# Reshaping a nanobody against an SLH domain-containing protein

The target was an SLH domain-containing protein from Spirochaetota.

Target sequence: MKKLTVILLLSGFSAVLWGQSNVFLDSFLEKDSADTGTSLLLLAQSLEELPLDAAPEDGYNWALEQDFAKYVETKSVDEPISLGLYYLALLKSYGVKGGLWFNWIGTPRQAVNEAAYMGYLDPSSLFYTRTMTPEEVLSAISYISADNYGGRK

Starting nanobody: EVQLQASGGGFVQPGGSLRLSCAASGSTFSLLAYGWFRQAPGKEREFVSAITPYGGERSYYADSVKGRFTISRDNSKNTVYLQMNSLRAEDTATYYCAPVLLGSWSGSYDYWGQGTQVTVSS

Folding the sequences together gives this model.
């Protein structure tokens, strides 16, 4: 018998799933914008660096320990996350490096431009200061996870 | 035990073809990447293929299956497919599908379900 922990994907007709609560993701997806704490929490959880029952404050605190912390410490846990901050956190955390020059570029603007170059972002949508929707946050994690699982050595 | 279930496996001769399906419900299907994984008896589970979320889709393949397998998705049916052509004995395994929400699924999530058996034998 296997222990089952599944992140529920918010279906009204899903098979019975064990472990992961739908309520957290439903609540997040109902918002007009993605808050900074929850967005960073989901990122850290996708890397298995925080447990599934961690809170948005834990995601924020996790991010303050990372090499992009200086862009996080100026933000509150509850405020909407910007495109630039989120993709900086994503690219830094997944180690997606477009070559030697990416290691020297660590700003939100550079992260968005690099993400577009790498095909993670639609070029028509590159205002790095704009806020993200919850759907965009979840989709971005899933995209980069698949790319890192299947592509890079 | 309730898990995301792959289907479409079976017994096939070398050189044959099979098409696997993995259906999910709900409105979040299009937001997620999906992957196919396989495990032969006595071996570790290995990556087979992945497809990124809708809107700029990319497909990835393990070297051992490139050119023979094709992953696709139909978001109107919330379904991911794996078309397997030119099957070989080494493709014999249980095949699993899963959403790709984490960059490293190894060890932390034990929800792969029963999968679907593919047996390639002369």
């Amino acid at each position: 018998m296997k222990k089952l922990t599944v992140i529920l994907l918010l279906s009204g007709f899903s098979a019975v799933l064990w472990g992961q609560s739908n309520v957290f993701l439903d609540s997040f997806l109902e918002k007009d914008s993605a808050d900074t704490g929850t967005s960073l929490l989901l990122l850290a959880q996708s890397l298995e660096e925080l447990p599934l029952d961690a809170a948005p404050e834990d995601g924020y605190n996790w991010a303050l320990e990372q090499d992009f912390a200086k862009y996080v410490e100026t933000k509150s846990v509850d405020e909407p996350i910007s495109l630039g901050l989120y993709y900086l956190a994503l690219l830094k955390s997944y180690g997606v490096k477009g070559g030697l020059w990416f290691n020297w570029i660590g700003t939100p603007r550079q992260a968005v431009n690099e993400a577009a170059y790498m095909g993670y972002l639609d070029p028509s949508s590159l205002f790095y200061t704009r806020t993200m929707t919850p759907e965009e946050v979840l989709s971005a994690i899933s995209y980069i996870s698949a790319d890192n699982y299947g592509g890079r050595k | 035990e309730v898990q995301l279930q792959a289907s479409g496996g079976g017994f096939v001769q070398p050189g044959g073809s099979l098409r696997l399906s993995c259906a999910a419900s709900g409105s979040t299907f299009s937001l997620l990447a999906y992957g196919w994984f396989r495990q032969a008896p006595g071996k570790e589970r290995e990556f087979v293929s992945a497809i990124t979320p809708y809107g700029g889709e990319r497909s990835y393949y393990a070297d051992s299956v490139k050119g023979r397998f094709t992953i696709s998705r139909d978001n109107s049916k919330n379904t991911v497919y794996l078309q397997m052509n030119s099957l070989r004995a080494e493709d014999t395994a249980t095949y699993y599908c899963a959403p790709v929400l984490l960059g490293s699924w190894s060890g932390s999530y034990d929800y792969w379900g029963q999968g679907t058996q593919v047996t390639v034998s002369s």

All structures and binding effects described here were predicted by computation, not measured in experiments.

## CDR2 and its neighbors

The first step combined P53Y and R58M. Both original residues rested against target Tyr143, and Arg58 also hydrogen-bonded to that tyrosine and the target's Met118 backbone while forming a salt bridge with its Asp147. The mutations made predicted binding far weaker, so the starting design remained the current lead. The variant could not be placed reliably on the target. Methionine cannot reproduce arginine's polar bonds, a plausible cause, though the bulky tyrosine may have contributed.

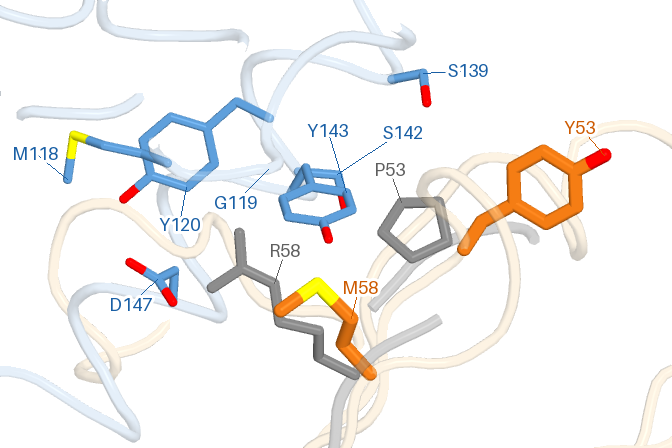
R58M and P53Y overlaid on the earlier pose near target Met118, Tyr143 and Asp147, with old side chains gray, new ones orange and target residues blue. Only one of the repeated predictions is pictured each time, with dashes for its possible hydrogen bonds; a bond that most other predictions lack is treated as absent in the text.

The next step paired A33G with Y111F. Binder Ala33 touched target Ser142 and hydrogen-bonded to it through the backbone, while Tyr111 had no stable partner. Between the current lead and the variant, neither was predicted to bind better, and the lead was kept. In a shifted pose, Gly33 retained only the hydrogen bond, and Phe111 met target Phe13 and Trp18. The new aromatic contact may have offset the lost methyl group.

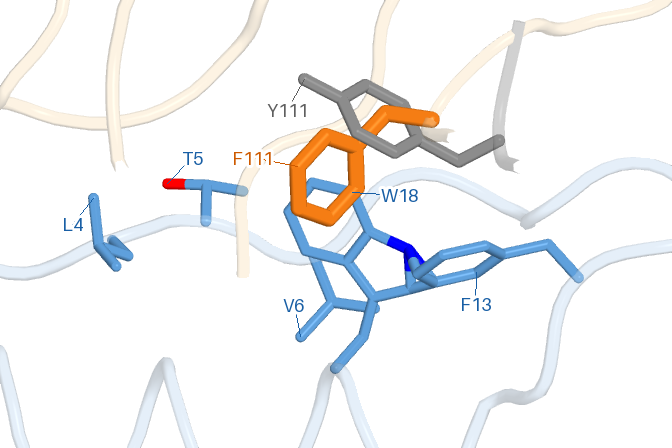
Y111F beside target Phe13 and Trp18.

G56V added a branched side chain to a binder glycine whose backbone hydrogen-bonded to target Tyr143. Following this mutation, the target was expected to be bound less well than by the current lead, so glycine stayed. The pose moved but the bond survived, leaving no explanation in the contacts. Perhaps the loop favored a backbone shape that valine adopts poorly.

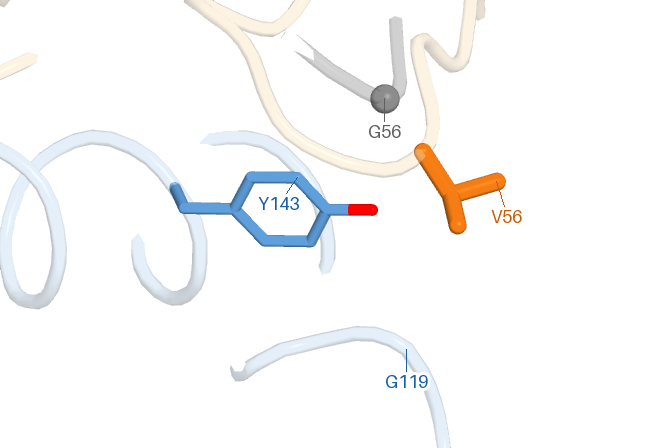
G56V near target Gly119 and Tyr143.

## CDR1 and CDR3 along the target's Ser142 helix

L31F and V100I enlarged two hydrophobic binder residues. Leu31 lay against target Glu135, and Val100 against target Ser145 and Ala146; their backbones bonded to the target's Ser139 and Ser142, respectively. The pair made predicted binding stronger, and the variant became the current lead.

Those contacts persisted, while Phe31 added packing against target Leu138 and Ser139, and Ile100 reached target Tyr149. Fuller coverage of the helix probably outweighed the bond from binder Gly56 to target Tyr143, lost as the pose shifted. Neither mutation could be credited alone.

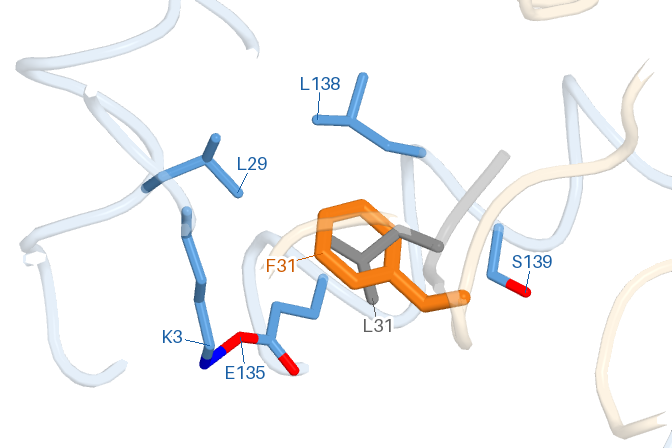
L31F among target Leu29, Glu135, Leu138 and Ser139.

W105Y exchanged a CDR3 tryptophan that had no lasting target contact for a smaller aromatic residue. Of the current lead and this variant, the better predicted binder was the variant, which was carried forward. The pose changed, yet Tyr105 found no steady partner either, so direct contacts did not explain the gain. A smaller side chain may have let the loop settle more comfortably.

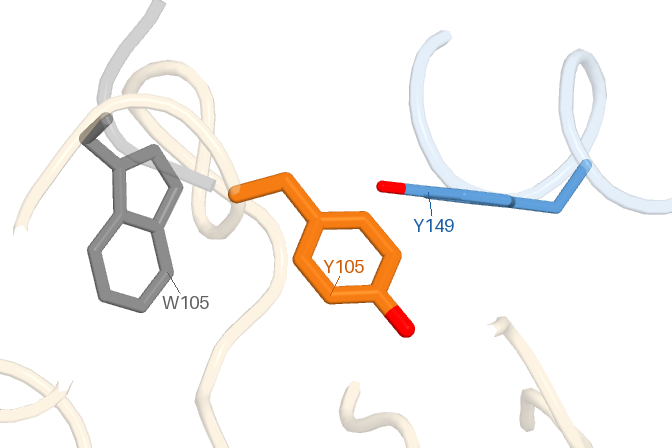
W105Y near target Tyr149, with the old binder overlaid on the new pose.

A33T and G103T put threonine at two small binder positions. Ala33 sat against target Ser142, and Gly103 only grazed target Ser46 and Glu48. After these mutations, modelled binding was far worse than for the current lead, and both were dropped. No dependable pose emerged. Threonine might have crowded the helix at position 33 or restricted the loop at 103.

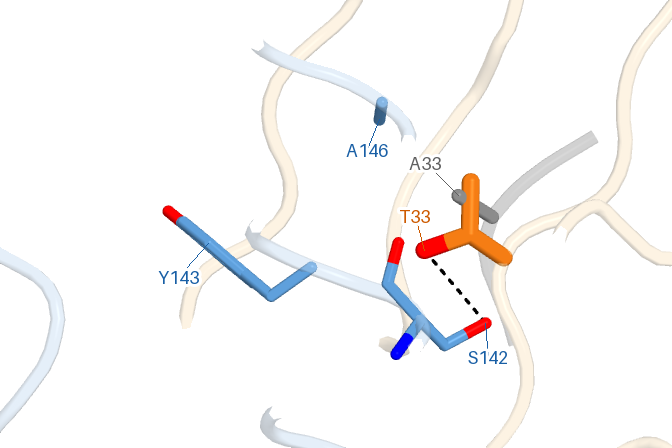
A33T beside target Ser142, Tyr143 and Ala146.

A33G and P53G removed the binder side chains touching target Ser142 and Tyr143, respectively. This made computed binding weaker, and the lead stood. Gly33 kept its backbone bond, but both positions lost their packing. In the altered pose, binder Tyr54 gained a hydrogen bond to target Glu135, while binder Leu101 left target Ile141. Lost surface contact and floppier loops were likely costs.

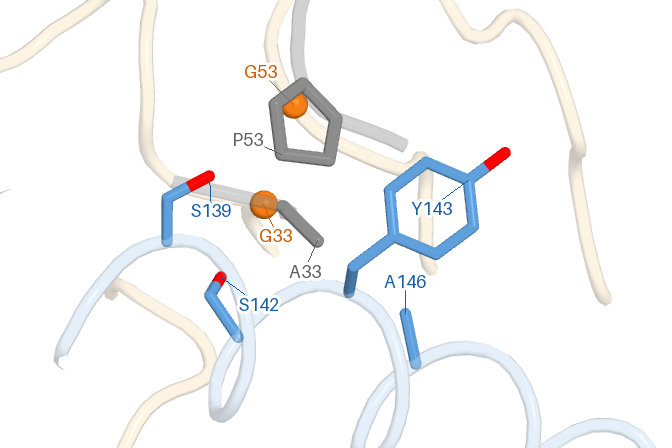
A33G and P53G near target Ser139, Ser142 and Tyr143.

## The CDR3 loop and its surroundings

L102G came together with Y109F. Binder Leu102 nestled against target Gln45, Ser46 and Leu52, whereas Tyr109 had no consistent contact. Neither the current lead nor the variant emerged as the better predicted binder, so the lead was retained.

The pose shifted, and Phe109 brushed target Leu17 and Leu52. The backbones of binder Gly102 and Gly103 bonded to target Ser145 and Ser46, respectively. These bonds possibly compensated for the missing leucine and for binder Leu101 losing target Ile141.

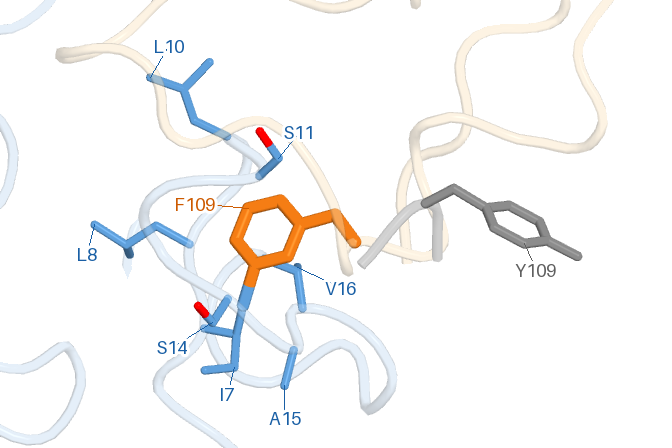
Y109F near target Leu10, Ser11 and Ser14, with the old binder superimposed on the new pose.

Y105R and D110Y changed two binder residues without steady target contacts and made the loop more positive. Following the pair, the target was predicted to be bound about as well as by the current lead, and neither mutation was adopted. Arg105 lay against target Glu48 and Leu52 without forming a salt bridge, and Tyr110 skimmed target Asn22. Such contacts apparently offered little net benefit.

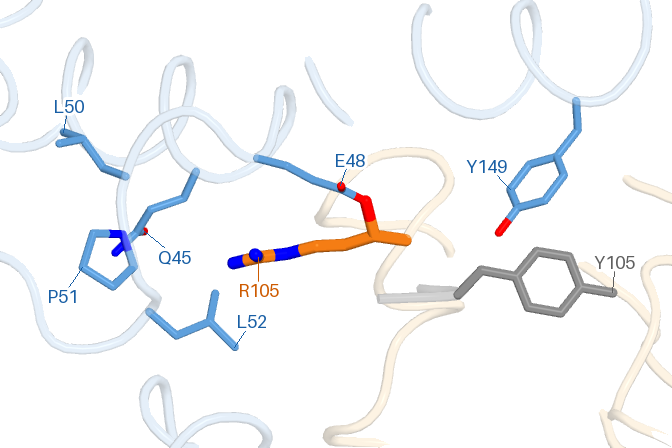
Y105R near target Gln45, Glu48 and Leu52.

Another step joined L101P to L102G. Binder Leu101 touched target Leu138 and Ile141, and Leu102 touched target Gln45, Ser46 and Leu52. Replacing both leucines strengthened predicted binding, giving a new current lead.

In the adjusted pose, Pro101 fitted against target Ile141, Ser142 and Ser145, Gly102 had no stable partner, and binder Tyr54 hydrogen-bonded to target Glu135. Rigid proline beside flexible glycine may have formed a turn that suited the helix. L102G had brought no gain alongside Y109F, which pointed toward the proline or the combination, but L101P was never tested alone.

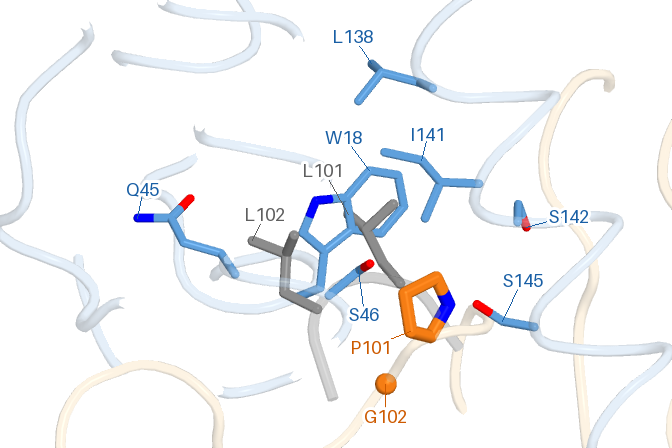
L101P and L102G with target Gln45, Ser46, Ile141, Ser142 and Ser145.

R58F and P101V altered the binder arginine linked to target Met118, Tyr143 and Asp147, and the proline lying on target Ile141, Ser142 and Ser145. Of the two designs, the current lead was the better predicted binder and was kept.

Phe58 touched target Gly119 and Tyr143 without any of arginine's polar bonds, and Val101 moved to target Leu17 and Trp18. Binder Gly102 gained a backbone bond to target Ser145, but binder Glu1, Phe31 and Leu32 lost target Asn22, Leu29 and Leu138, respectively. Either the missing polar network or the rearrangement could have been responsible.

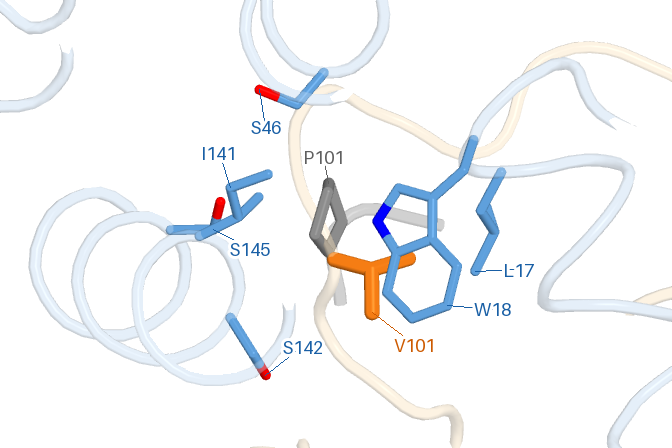
P101V with target Leu17, Trp18, Ile141 and Ser145.

Y105F removed the hydroxyl from binder Tyr105, which by now leaned on target Ser46 and Glu48. With this mutation, the target was expected to be held about as well as by the current lead, which stayed in place. Phe105 relocated to target Leu138, Ile141 and Ser142, while binder Phe31 and Leu32 lost packing against target Ser139 and Leu138. One set of contacts seemed to have been traded for another.

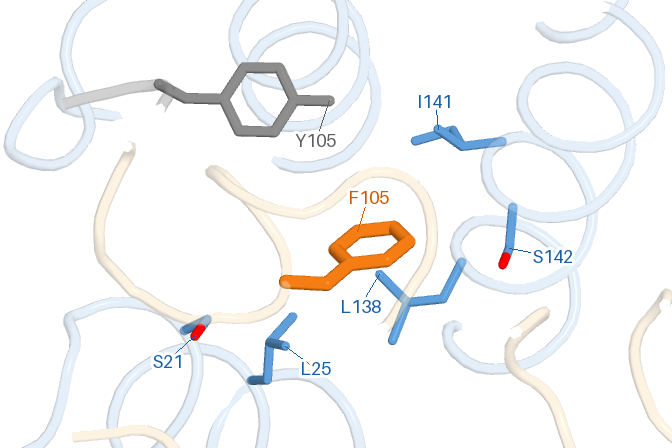
Y105F near target Leu138, Ile141 and Ser142, with the old binder overlaid on the new pose.

## Around target Glu135 and Leu138

L32N and Y105W changed binder Leu32, which contacted target Leu138, and Tyr105, which contacted target Ser46 and Glu48. Together they made predicted binding much weaker and were discarded.

Asn32 only grazed target Ser142, while Trp105 spread across target Leu42, Gln45, Ser46, Leu138 and Ile141. The shifted pose gave binder Ser27 and Pro53 new contacts but cost Phe31 its packing against target Ser139 and Tyr54 its bond to target Glu135. Polar asparagine probably suited the hydrophobic site poorly, and tryptophan had already fared worse than tyrosine at 105.

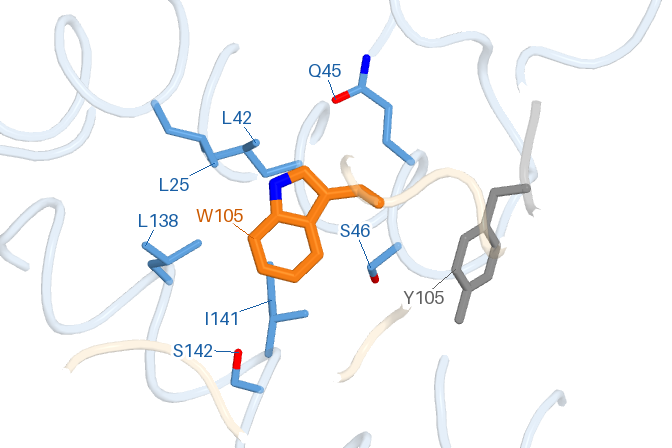
Y105W among target Leu42, Gln45, Ser46, Leu138 and Ile141, with the old binder superimposed on the new pose.

F31K was paired with P99T. Binder Phe31 was surrounded by target Leu29, Glu135, Leu138 and Ser139, while Pro99 had no regular partner. Between the variant and the current lead, the predictions favored the lead by a wide margin, so it stayed. The variant had no trustworthy pose. Despite the nearby glutamate, lysine may have been a poor substitute for a ring beside two leucines, or losing proline may have disturbed CDR3.

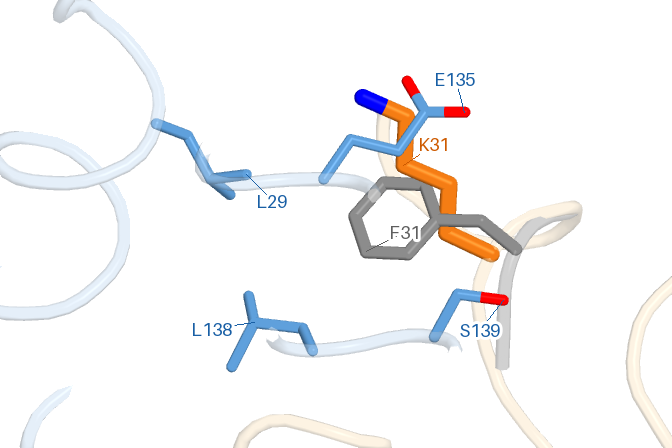
F31K overlaid on the earlier pose among target Leu29, Glu135, Leu138 and Ser139.

Y54R and Y111M replaced binder Tyr54, hydrogen-bonded to target Glu135, and Tyr111, which had no steady contact. Following these mutations, the target was predicted to be bound more weakly than by the current lead, and both were set aside. Arg54 found no lasting partner despite its complementary charge, and Met111 scarcely reached target Trp18. The lost hydrogen bond was a plausible cause.

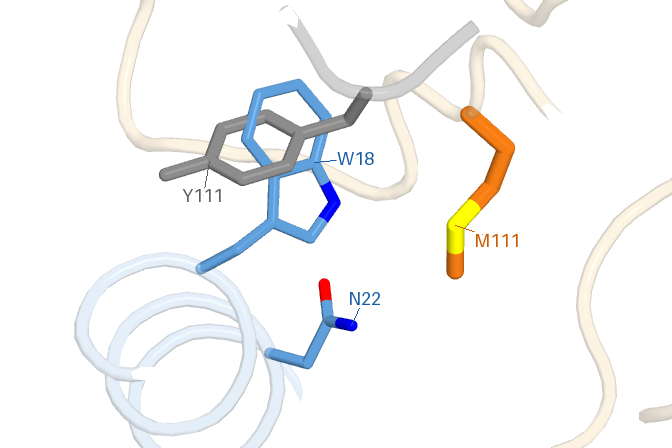
Y111M near target Trp18 and Asn22, with the old binder overlaid on the new pose.

Y54T and Y111W changed the same binder tyrosines, the first bonded to target Glu135 and the second unengaged. They made modelled binding weaker and were not kept. Thr54 had no stable contact, and Trp111 met target Ala15. As the pose moved, binder Gly56 regained its bond to target Tyr143, but binder Leu32 left target Leu138. Both replacements at 54 suggested that tyrosine placed its hydroxyl usefully, although position 111 changed each time too.

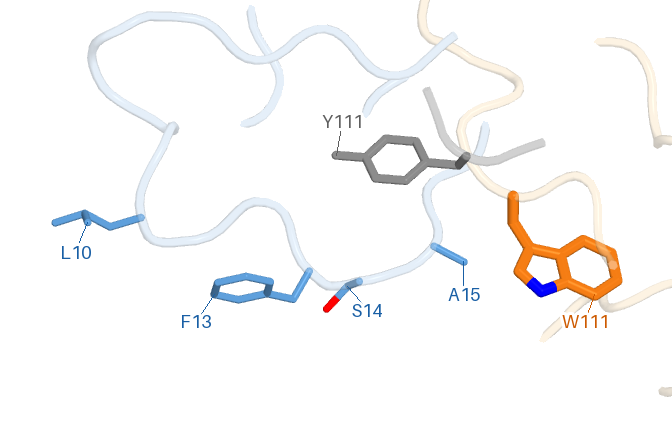
Y111W beside target Phe13, Ser14 and Ala15.

## The interface as a whole

The best design carried L31F, V100I, L101P, L102G and W105Y. It was predicted to bind far better than the starting nanobody, through a confidently modelled interface.

Final nanobody: EVQLQASGGGFVQPGGSLRLSCAASGSTFSFLAYGWFRQAPGKEREFVSAITPYGGERSYYADSVKGRFTISRDNSKNTVYLQMNSLRAEDTATYYCAPIPGGSYSGSYDYWGQGTQVTVSS

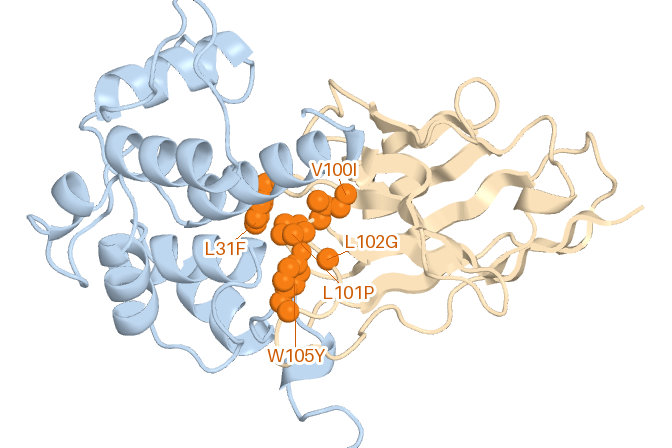
The whole final complex, with the target pale blue, the binder pale orange and side chains differing from the start as orange spheres.

The predictions favored close hydrophobic coverage of the target helix from Glu135 to Gly150. On the binder, that meant aromatic Phe31 and aliphatic Leu32 at one end, small Ala33 and a compact Ile100, Pro101 and Gly102 segment in the middle, and the framework rings of Phe37, Phe47 and Tyr60 at the other end. They also favored specific polar partners: binder Arg58 for target Met118, Tyr143 and Asp147, and binder Tyr54 for target Glu135, with binder Pro53 resting against target Tyr143.

Binder position 105 was more permissive, with tyrosine and phenylalanine comparable and tryptophan less favorable, while position 56 preferred glycine to valine. On the less certain evidence of paired mutations, the predictions argued against polar or charged residues at 31 and 32, threonine at 33, 99 or 103, and replacing Pro53, Tyr54 or Arg58.